Editing a minibinder against a BadM/Rrf2 family regulator

The target is a transcriptional regulator of the BadM/Rrf2 family from Marinilabiliaceae.

Target sequence: MKFSKRVYYGLVFLMQLHYTWPSYKTVKELAESDGLPHKFLEGIAADLRKGGFIDVKRGSMGGYRLAKTLKEISLLDVILCLEVDWGHNEKIETREVNASDKQMIITEFLNDTSESIKKVLSEIFLDSLPQRYSGDDSIMYYI

Starting binder: SDEEIEEEFEEEAAEFQAAVDEFLRAKRENENGGLDESVLSRLARIIDMFDYFFDFADDYLNS

The predicted pose of the binder on its target:
């Protein structure tokens, strides 16, 4: 499963706010690419604020800044915050009447592997990531 | 056959779990908390294996 463009830019956004703290910075001031609509980046910021990762200050001197340190934010936290459907495909009920033994085994394995990957992602914090993740989405697999 | 598919799936599941265990062990032994090339390479392998398994299981259960 590749990280979506949303997750990638969310990670970049949070890591950039580390270097601007304690200042509040707007999406426009933090944007590194002309290829994305500001509305897309504002949507990411809104979700990150709702998740408690960033603070907002309103007004002409306002913007966003980190609400918690990078060492307090895991990869899993960001994925679950920005990928609403990420965990939904894994929960197939194994209690179907007349479910075959193979369906039960495969469903149980799918749930177990999903929990294992979540555990891996929950133990990687943003302060441990290399600072130079930009450009190619396939590089994000190796964070 | 269904037995061949189940056996193959169980073998892949065990391989995936072994890869996860190796990653977690390697990360705990790394003083930089998962920054070295070996730990990152293991993470990339786990993500690729998960993506393969999810697609395989999804195809089987929903086809």
């Amino acid at each position: 499963m590749k990280f979506s463009k949303r997750v990638y830019y969310g990670l970049v956004f949070l890591m950039q706010l580390h270097y601007t703290w304690p200042s509040y910075k707007t999406v426009k001031e933090l944007a590194e690419s002309d290829g994305l609509p500001h509305k897309f980046l504002e949507g990411i910021a809104a979700d990150l604020r709702k998740g408690g990762f960033i603070d907002v200050k309103r007004g002409s001197m306002g913007g966003y800044r980190l609400a918690k340190t990078l060492k307090e934010i895991s990869l899993l936290d960001v994925i679950l915050c920005l990928e609403v459907d990420w965990g939904h495909n894994e929960k197939i009920e194994t209690r179907e009447v007349n479910a075959s033994d193979k369906q039960m085994i495969i469903t149980e394995f799918l749930n177990d592997t999903s929990e294992s990957i979540k555990k891996v992602l929950s133990e990687i914090f943003l302060d441990s990531l290399p600072q130079r993740y930009s450009g190619d989405d396939s590089i994000m697999y190796y964070i | 056959s269904d037995e061949e598919i189940e056996e193959e799936f169980e073998e892949e599941a065990a391989e995936f779990q072994a890869a996860v265990d190796e990653f977690l062990r390697a990360k705990r032994e790394n003083e930089n908390g998962g920054l070295d090339e070996s730990v990152l390479s293991r993470l990339a392998r786990i993500i690729d294996m998960f993506d393969y398994f999810f697609d395989f299981a999804d195809d089987y259960l929903n086809s």

All structures and effects on binding described here are computed, so they are plausible estimates and not measurements.

1. Problem: What happens when the binder takes Glu6 to Lys in helix 1, Leu35 to Val in the loop and Leu43 to Ile in helix 2? Solution: Computed binding goes down, and the starting design remains the incumbent, the best so far. Glu6 had hydrogen-bonded to the backbone of target Lys102, and Leu43 had rested against target Ile124, but the edited binder cannot be placed reliably. Repulsion between the lysines is one possible cause.

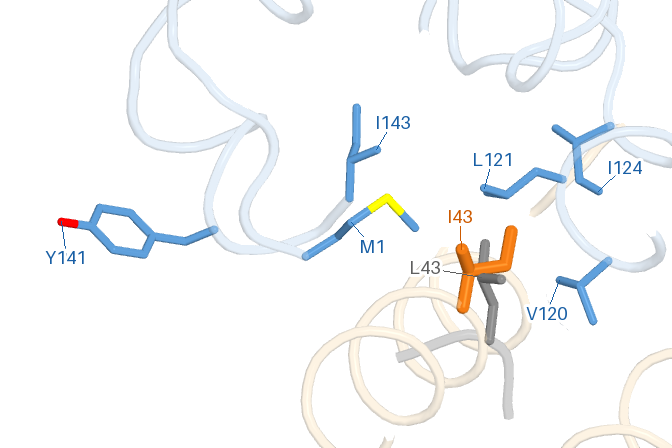
Leu43 to Ile, with the old side chain gray, the new one orange, and target residues including Val120, Leu121 and Ile124 blue. Here and below, any dashes link polar atoms that lie close in one sampled model; the discussion ignores those that don't recur across predictions.

2. Problem: How does the binder fare with Glu15 to Asp in helix 1, plus Phe50 to Tyr and Phe54 to Ala in helix 2? Solution: The edits are predicted to be tolerated, without displacing the incumbent. Tyr50 keeps the old ring's contacts with target Thr113 and Ile117, trading Ser114 for Met1. The small Ala54 only grazes target Leu110, suggesting that the Phe54 packing there is dispensable or compensated. Position 15 stays off the interface.

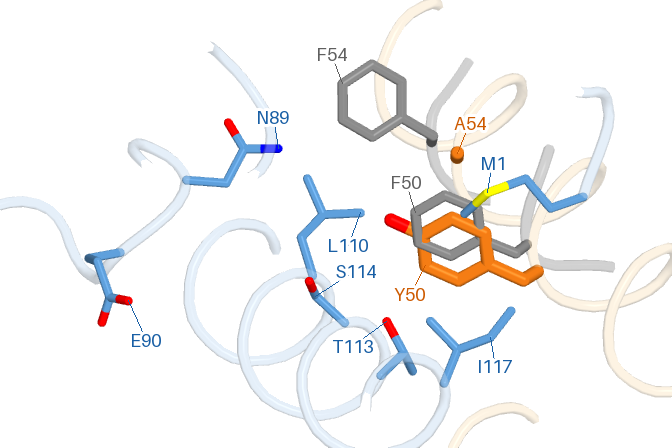
Phe50 to Tyr and Phe54 to Ala, with target Met1, Leu110, Thr113 and Ile117.

3. Problem: What follows from Phe50 to Tyr, Asp51 to Asn and Leu61 to Phe, all in helix 2? Solution: The modelled interface improves, and all three edits are carried forward. Tyr50 adds target Leu110 to Thr113, Ser114 and Ile117, while Asn51 moves from target Met1 to Lys2. Phe61 offers target Gln103 and Ile106 a broader surface than leucine did. The backbone of binder Leu35 also gains a hydrogen bond to target Ser128. Fuller packing may explain the gain, though no edit is isolated.

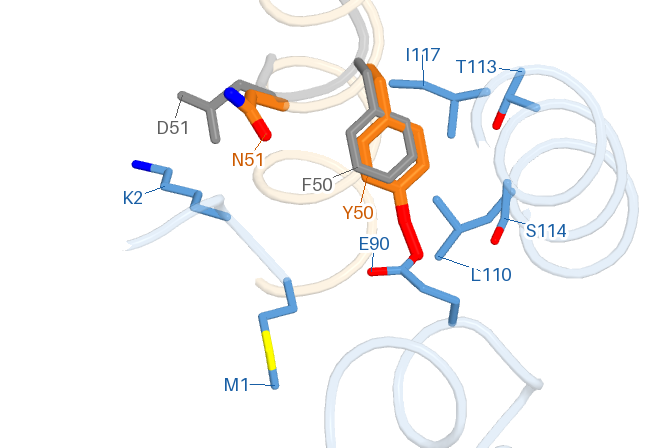
Phe50 to Tyr and Asp51 to Asn, with target Met1, Lys2, Leu110 and Ile117.

4. Problem: What is the effect of Tyr50 to Ser, Tyr60 to Ser and Phe61 to Ser in helix 2? Solution: The design is predicted to bind far worse and is dropped. Tyr50 had covered the target helix from Leu110 to Ile117, and the other rings had met target Gln103 and Ile106. Serine is probably too small and polar to replace them, and no dependable binding arrangement emerges.

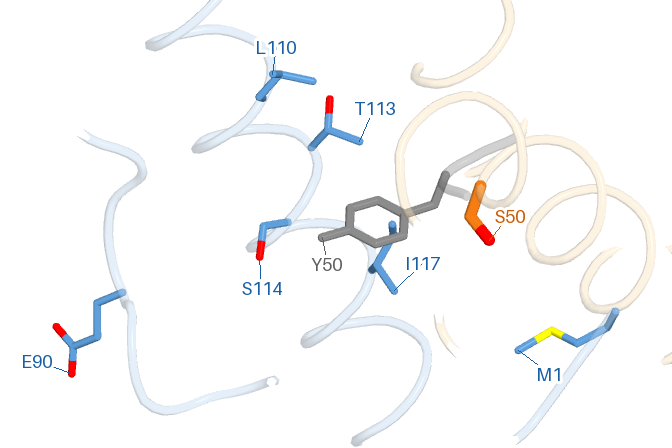
Tyr50 to Ser, with target Leu110, Thr113, Ser114 and Ile117.

5. Problem: How do Ala13 to Met in helix 1, Leu35 to Gln in the loop and Tyr60 to Gly in helix 2 affect binding? Solution: The modelled interaction gets much weaker, so the incumbent stays. The binder's placement becomes uncertain, leaving only the old contacts as clues. Methionine may crowd target Phe109 where alanine fitted, and glutamine may disturb the loop at target Ser128. Glycine removes the ring beside target Lys102, Gln103 and Ile106, and tends to loosen helices.

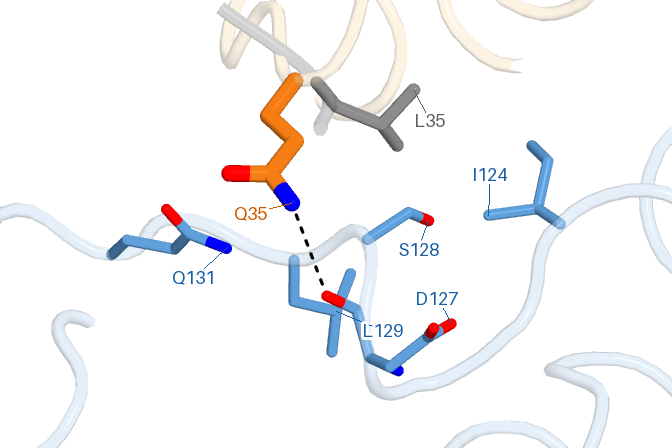
Leu35 to Gln, with target Ile124, Ser128 and Leu129.

6. Problem: What comes of Phe9 to Trp and Phe23 to Met in helix 1, with Ile46 to Met in helix 2? Solution: The modelled interface deteriorates, and the edits are discarded. Trp9 still meets target Ile106 and Phe109, and Met46 still meets target Ile117. Met23 keeps target Val120 but loses Ile124, as does binder Leu43. Since all the replacements are hydrophobic, the cost probably lies in their shape.

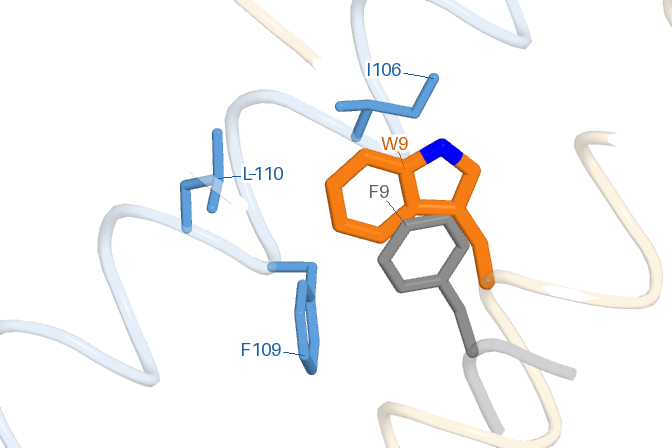
Phe9 to Trp, with target Ile106, Phe109 and Leu110.

7. Problem: How does the design respond to Phe9 to Ser and Phe54 to Arg, one in each helix? Solution: The pair is predicted to be damaging and is not kept. Ser9 gives up close packing against target Ile106 and Phe109, and Arg54 merely brushes target Met1 and Leu110, where the ring had rested. Alanine at 54 was tolerated in step 2, so the loss of Phe9 or the new charge may matter more than the loss of Phe54.

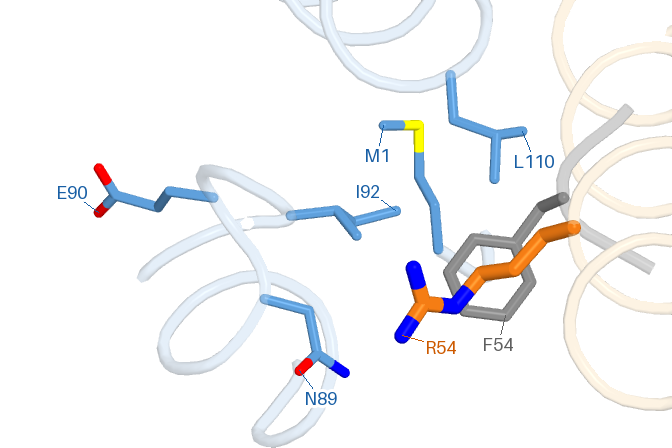
Phe54 to Arg, with target Met1, Glu90 and Leu110.

8. Problem: What results from Glu6 to Thr and Phe16 to His in helix 1, with Asn62 to Thr at the end of helix 2? Solution: Computed binding goes down, leaving the incumbent in place. Thr6 retains target Ile105, and position 62 has no lasting partner. His16 keeps target Thr113 and exchanges Ser116 for Ile117. A polar ring may suit that hydrophobic neighbour poorly, although binder Leu35 and Leu40 also lose packing.

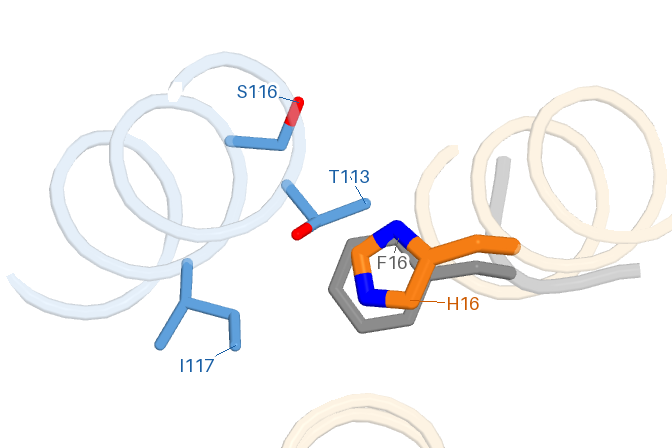
Phe16 to His, with target Thr113, Ser116 and Ile117.

9. Problem: What happens with Val20 to Phe in helix 1, plus Leu40 to Phe and Ala44 to Val in helix 2? Solution: This design is predicted to bind better and becomes the incumbent. Phe20 reaches target Ser116 as well as Val120. Phe40 lies against target Leu129 instead of Pro130 and Ile139, while Val44 stays on target Tyr142. Binder Leu43 also gains target Leu121. Together, the larger hydrophobic side chains plausibly fill this end of the interface more completely.

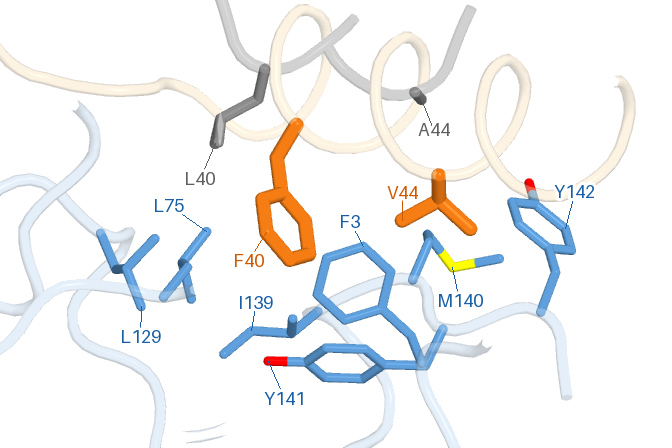
Leu40 to Phe and Ala44 to Val, with target Phe3, Leu129, Ile139 and Tyr142.

10. Problem: Where do Gly34 to Asp in the loop, and Phe53 to Leu and Phe56 to Arg in helix 2, leave the design? Solution: Computed binding goes up, and the edits are adopted. Their own contacts do not explain why: Asp34 only skims target Asp127 and Ser128, Leu53 has less contact than phenylalanine with target Phe109 and Leu110, and Arg56 has no partner. The benefit may be indirect, as binder Phe9 now reaches target Leu110 and binder Glu10 forms a salt bridge with target Lys102.

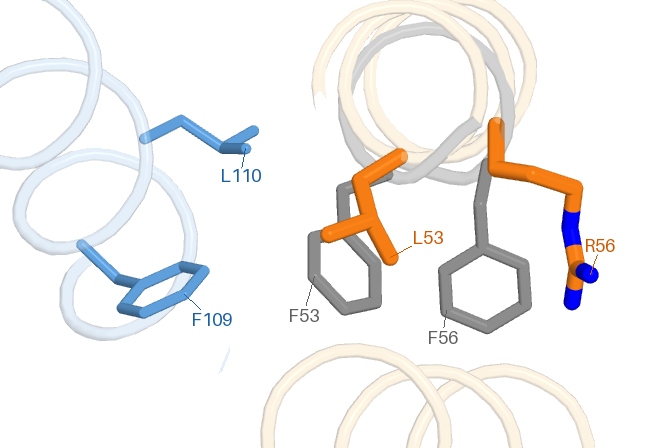
Phe53 to Leu and Phe56 to Arg, with target Phe109 and Leu110.

11. Problem: What do Leu53 to Val and Ala57 to Pro do within helix 2? Solution: The modelled interface deteriorates sharply, and neither edit is kept. Val53 sits more firmly on target Leu110, but Pro57 loses alanine's light contacts with target Ile92, Ile106 and Leu110. The salt bridge to target Lys102 also disappears. Proline lacks the backbone hydrogen that a helix needs, and valine favors helices less than leucine, so a disturbed helix is a likely cause.

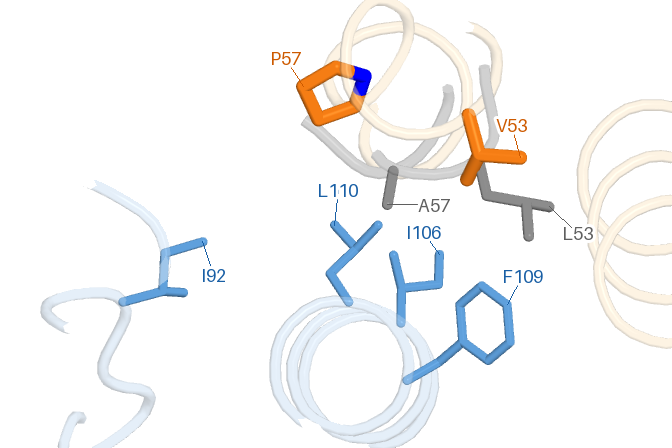
Leu53 to Val and Ala57 to Pro, with target Ile92, Ile106 and Leu110.

12. Problem: How does the binder fare with Phe16 to Leu and Lys27 to Trp in helix 1? Solution: The pair is predicted to be advantageous and joins the incumbent. Where lysine met only target Ile124, Trp27 spreads across Val120, Glu123 and Ile124, a largely nonpolar patch that should suit its broad ring. Leu16 shifts from target Thr113 and Ile117 to Phe109, while binder Ile47 picks up target Ile117. Either edit could be responsible.

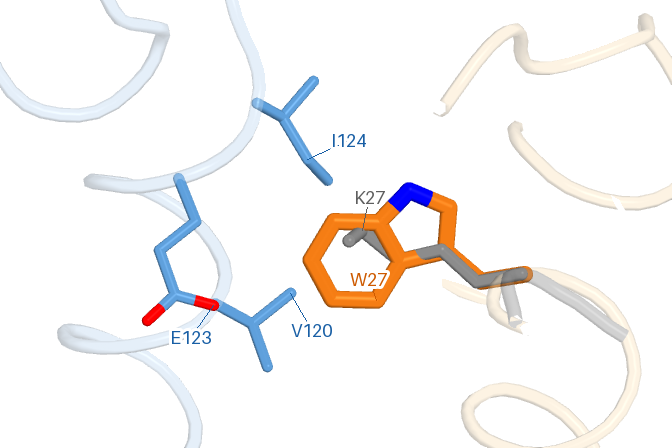
Lys27 to Trp, with target Val120, Glu123 and Ile124.

13. Problem: What follows from Glu10 to Leu in helix 1, Tyr52 to Glu in helix 2 and Ser63 to Gln at the chain's end? Solution: Computed binding holds about level, and the incumbent stands. Leu10 replaces the salt bridge to target Lys102 with packing against Lys102 and Ile106. Binder Glu7 takes over the charge pairing, which may balance the exchange. Positions 52 and 63 remain off the interface.

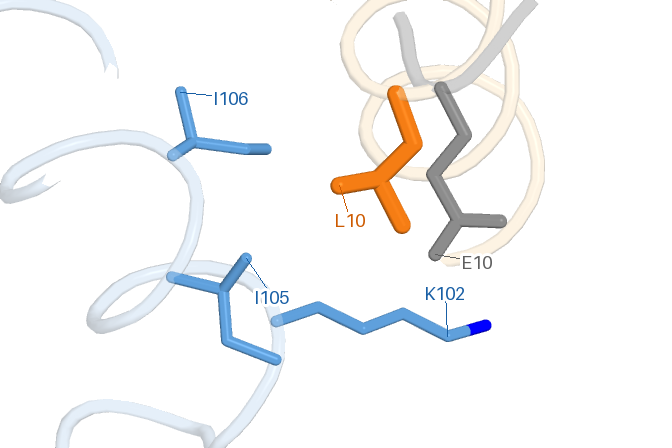
Glu10 to Leu, with target Lys102, Ile105 and Ile106.

14. Problem: What is the effect of Glu3 to Asp and Gln17 to Ala in helix 1, with Asp58 to Tyr in helix 2? Solution: The modelled interaction is about as strong as before, so the edits are not retained. Position 3 has no steady partner, Ala17 loses a faint contact with target Phe109, and Tyr58 grazes target Ile92 just as aspartate did. These positions seem too peripheral to matter much.

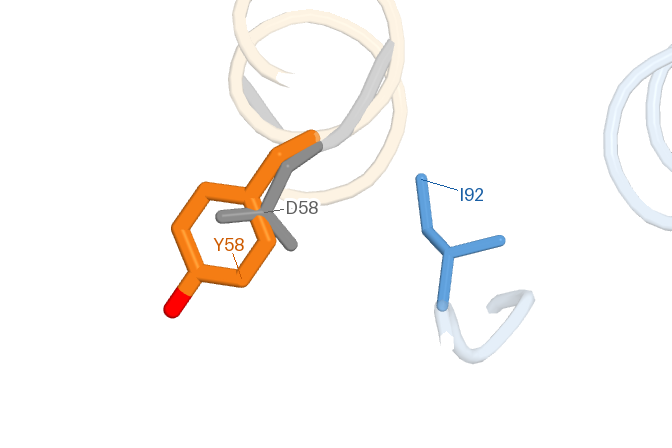
Asp58 to Tyr, with target Ile92.

15. Problem: What comes of Gln17 to Ala combined with Asp36 to Pro in the loop and Glu37 to Pro at the start of helix 2? Solution: The set is predicted to be tolerated, and the incumbent is unchanged. Ala17 again lets go of target Phe109. Both prolines stay by target Pro130, and Pro37 adds target Tyr142. Unlike position 57, a loop or the first turn of a helix has little need for the backbone hydrogen, which probably explains the tolerance.

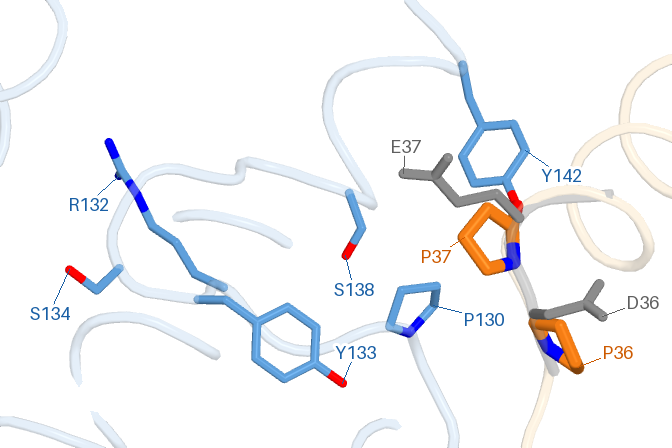
Glu37 to Pro and Asp36 to Pro, with target Pro130, Arg132 and Tyr142.

16. Problem: How does the design respond to Phe20 to Met in helix 1, Asp36 to Leu in the loop and Asn62 to Ala in helix 2? Solution: It is predicted to bind worse and is set aside. The binder shifts, with Leu36 meeting target Tyr8, Met15 and Leu129 and making a backbone hydrogen bond to target Arg132. Met20 keeps target Ile117 but loses Ser116 and Val120, binder Glu10 loses its salt bridge, and Ala62 stays free. The new loop contacts apparently cannot repay the disruption along helix 1.

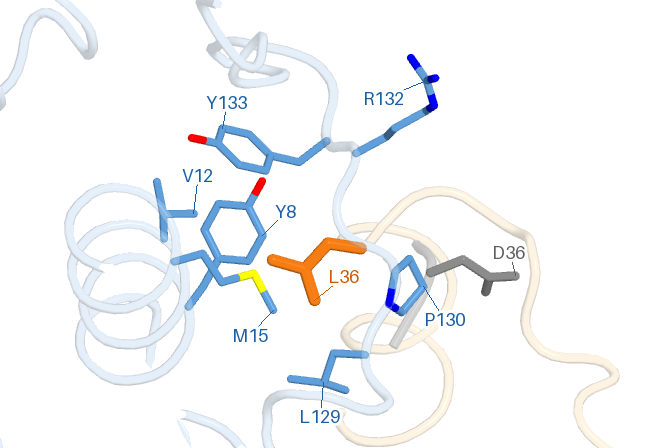
Asp36 to Leu, with the old binder overlaid on the new pose beside target Tyr8, Met15, Leu129 and Arg132.

17. Problem: What results from Glu7 to Asp and Glu10 to Leu, about a turn apart in helix 1? Solution: Predicted binding hardly changes, so the incumbent remains. Leu10 again lies against target Lys102 and Ile106, while binder Asp7 and Glu3 form new salt bridges with that lysine. The acidic partner apparently can come from several positions.

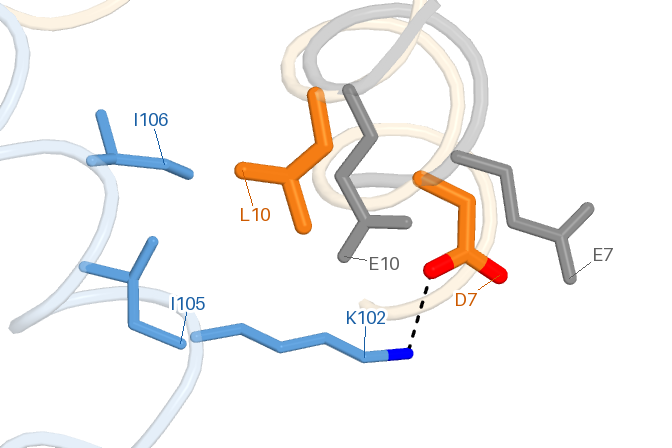
Glu10 to Leu and Glu7 to Asp, with target Lys102, Ile105 and Ile106.

18. Problem: What happens when Glu10 to Leu, Gln17 to Ala and Asp58 to Tyr are combined? Solution: The modelled interface is about as good as the incumbent's, and the edits are not adopted. Leu10 meets target Lys102, Ile105 and Ile106, with binder Glu7 supplying the salt bridge. Ala17 settles against target Phe109 and Tyr58 against target Ile92. Binder Phe9 loses target Leu110, however, which may offset the added packing.

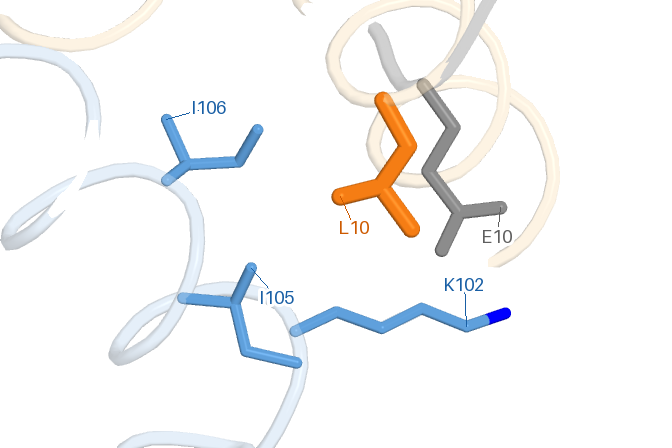
Glu10 to Leu, shown with target Lys102, Ile105 and Ile106.

The best design overall comes from step 12 and carries the edits of steps 3, 9, 10 and 12. It is predicted to bind far better than the starting binder, and its interface is modelled with confidence.

Final binder: SDEEIEEEFEEEAAELQAAFDEFLRAWRENENGDLDESVFSRLVRIIDMYNYLFDRADDYFNS

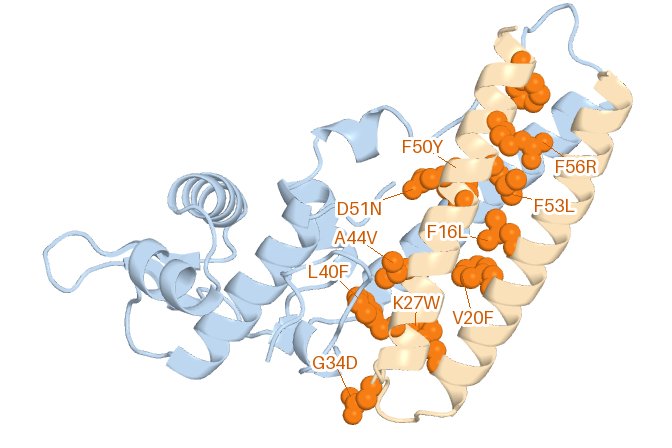
The whole final complex, with the target pale blue, the binder pale orange and the side chains that differ from the start as orange spheres.

The predictions favor broad hydrophobic coverage of the target from Ile106 to Ile124. On binder helix 1, this means Phe9, a small Ala13 and a nonpolar Leu16 around target Phe109, followed by aromatic side chains at 20, 23 and 27 around target Val120. On helix 2, Tyr50 spans target Leu110 to Ile117, supported by Ile46 and Ile47, while Phe61 covers target Gln103 and Ile106. Binder Phe40 and Val44 extend the packing to target Phe3. Among polar contacts, the predictions favor an acid near target Lys102, and hydrogen bonds from binder Asn51 and the Leu35 backbone to the backbones of target Met1 and Ser128, respectively. Because the edits came in groups, each position's share is an inference.

The predictions argue against small or polar replacements for the binder's rings at 9, 50, 60 and 61, methionine at 20 or 23, histidine at 16, a positive charge near target Lys102, and proline inside helix 2. Extra contacts at the rim, as at binder positions 17 and 58, bring no clear computed gain.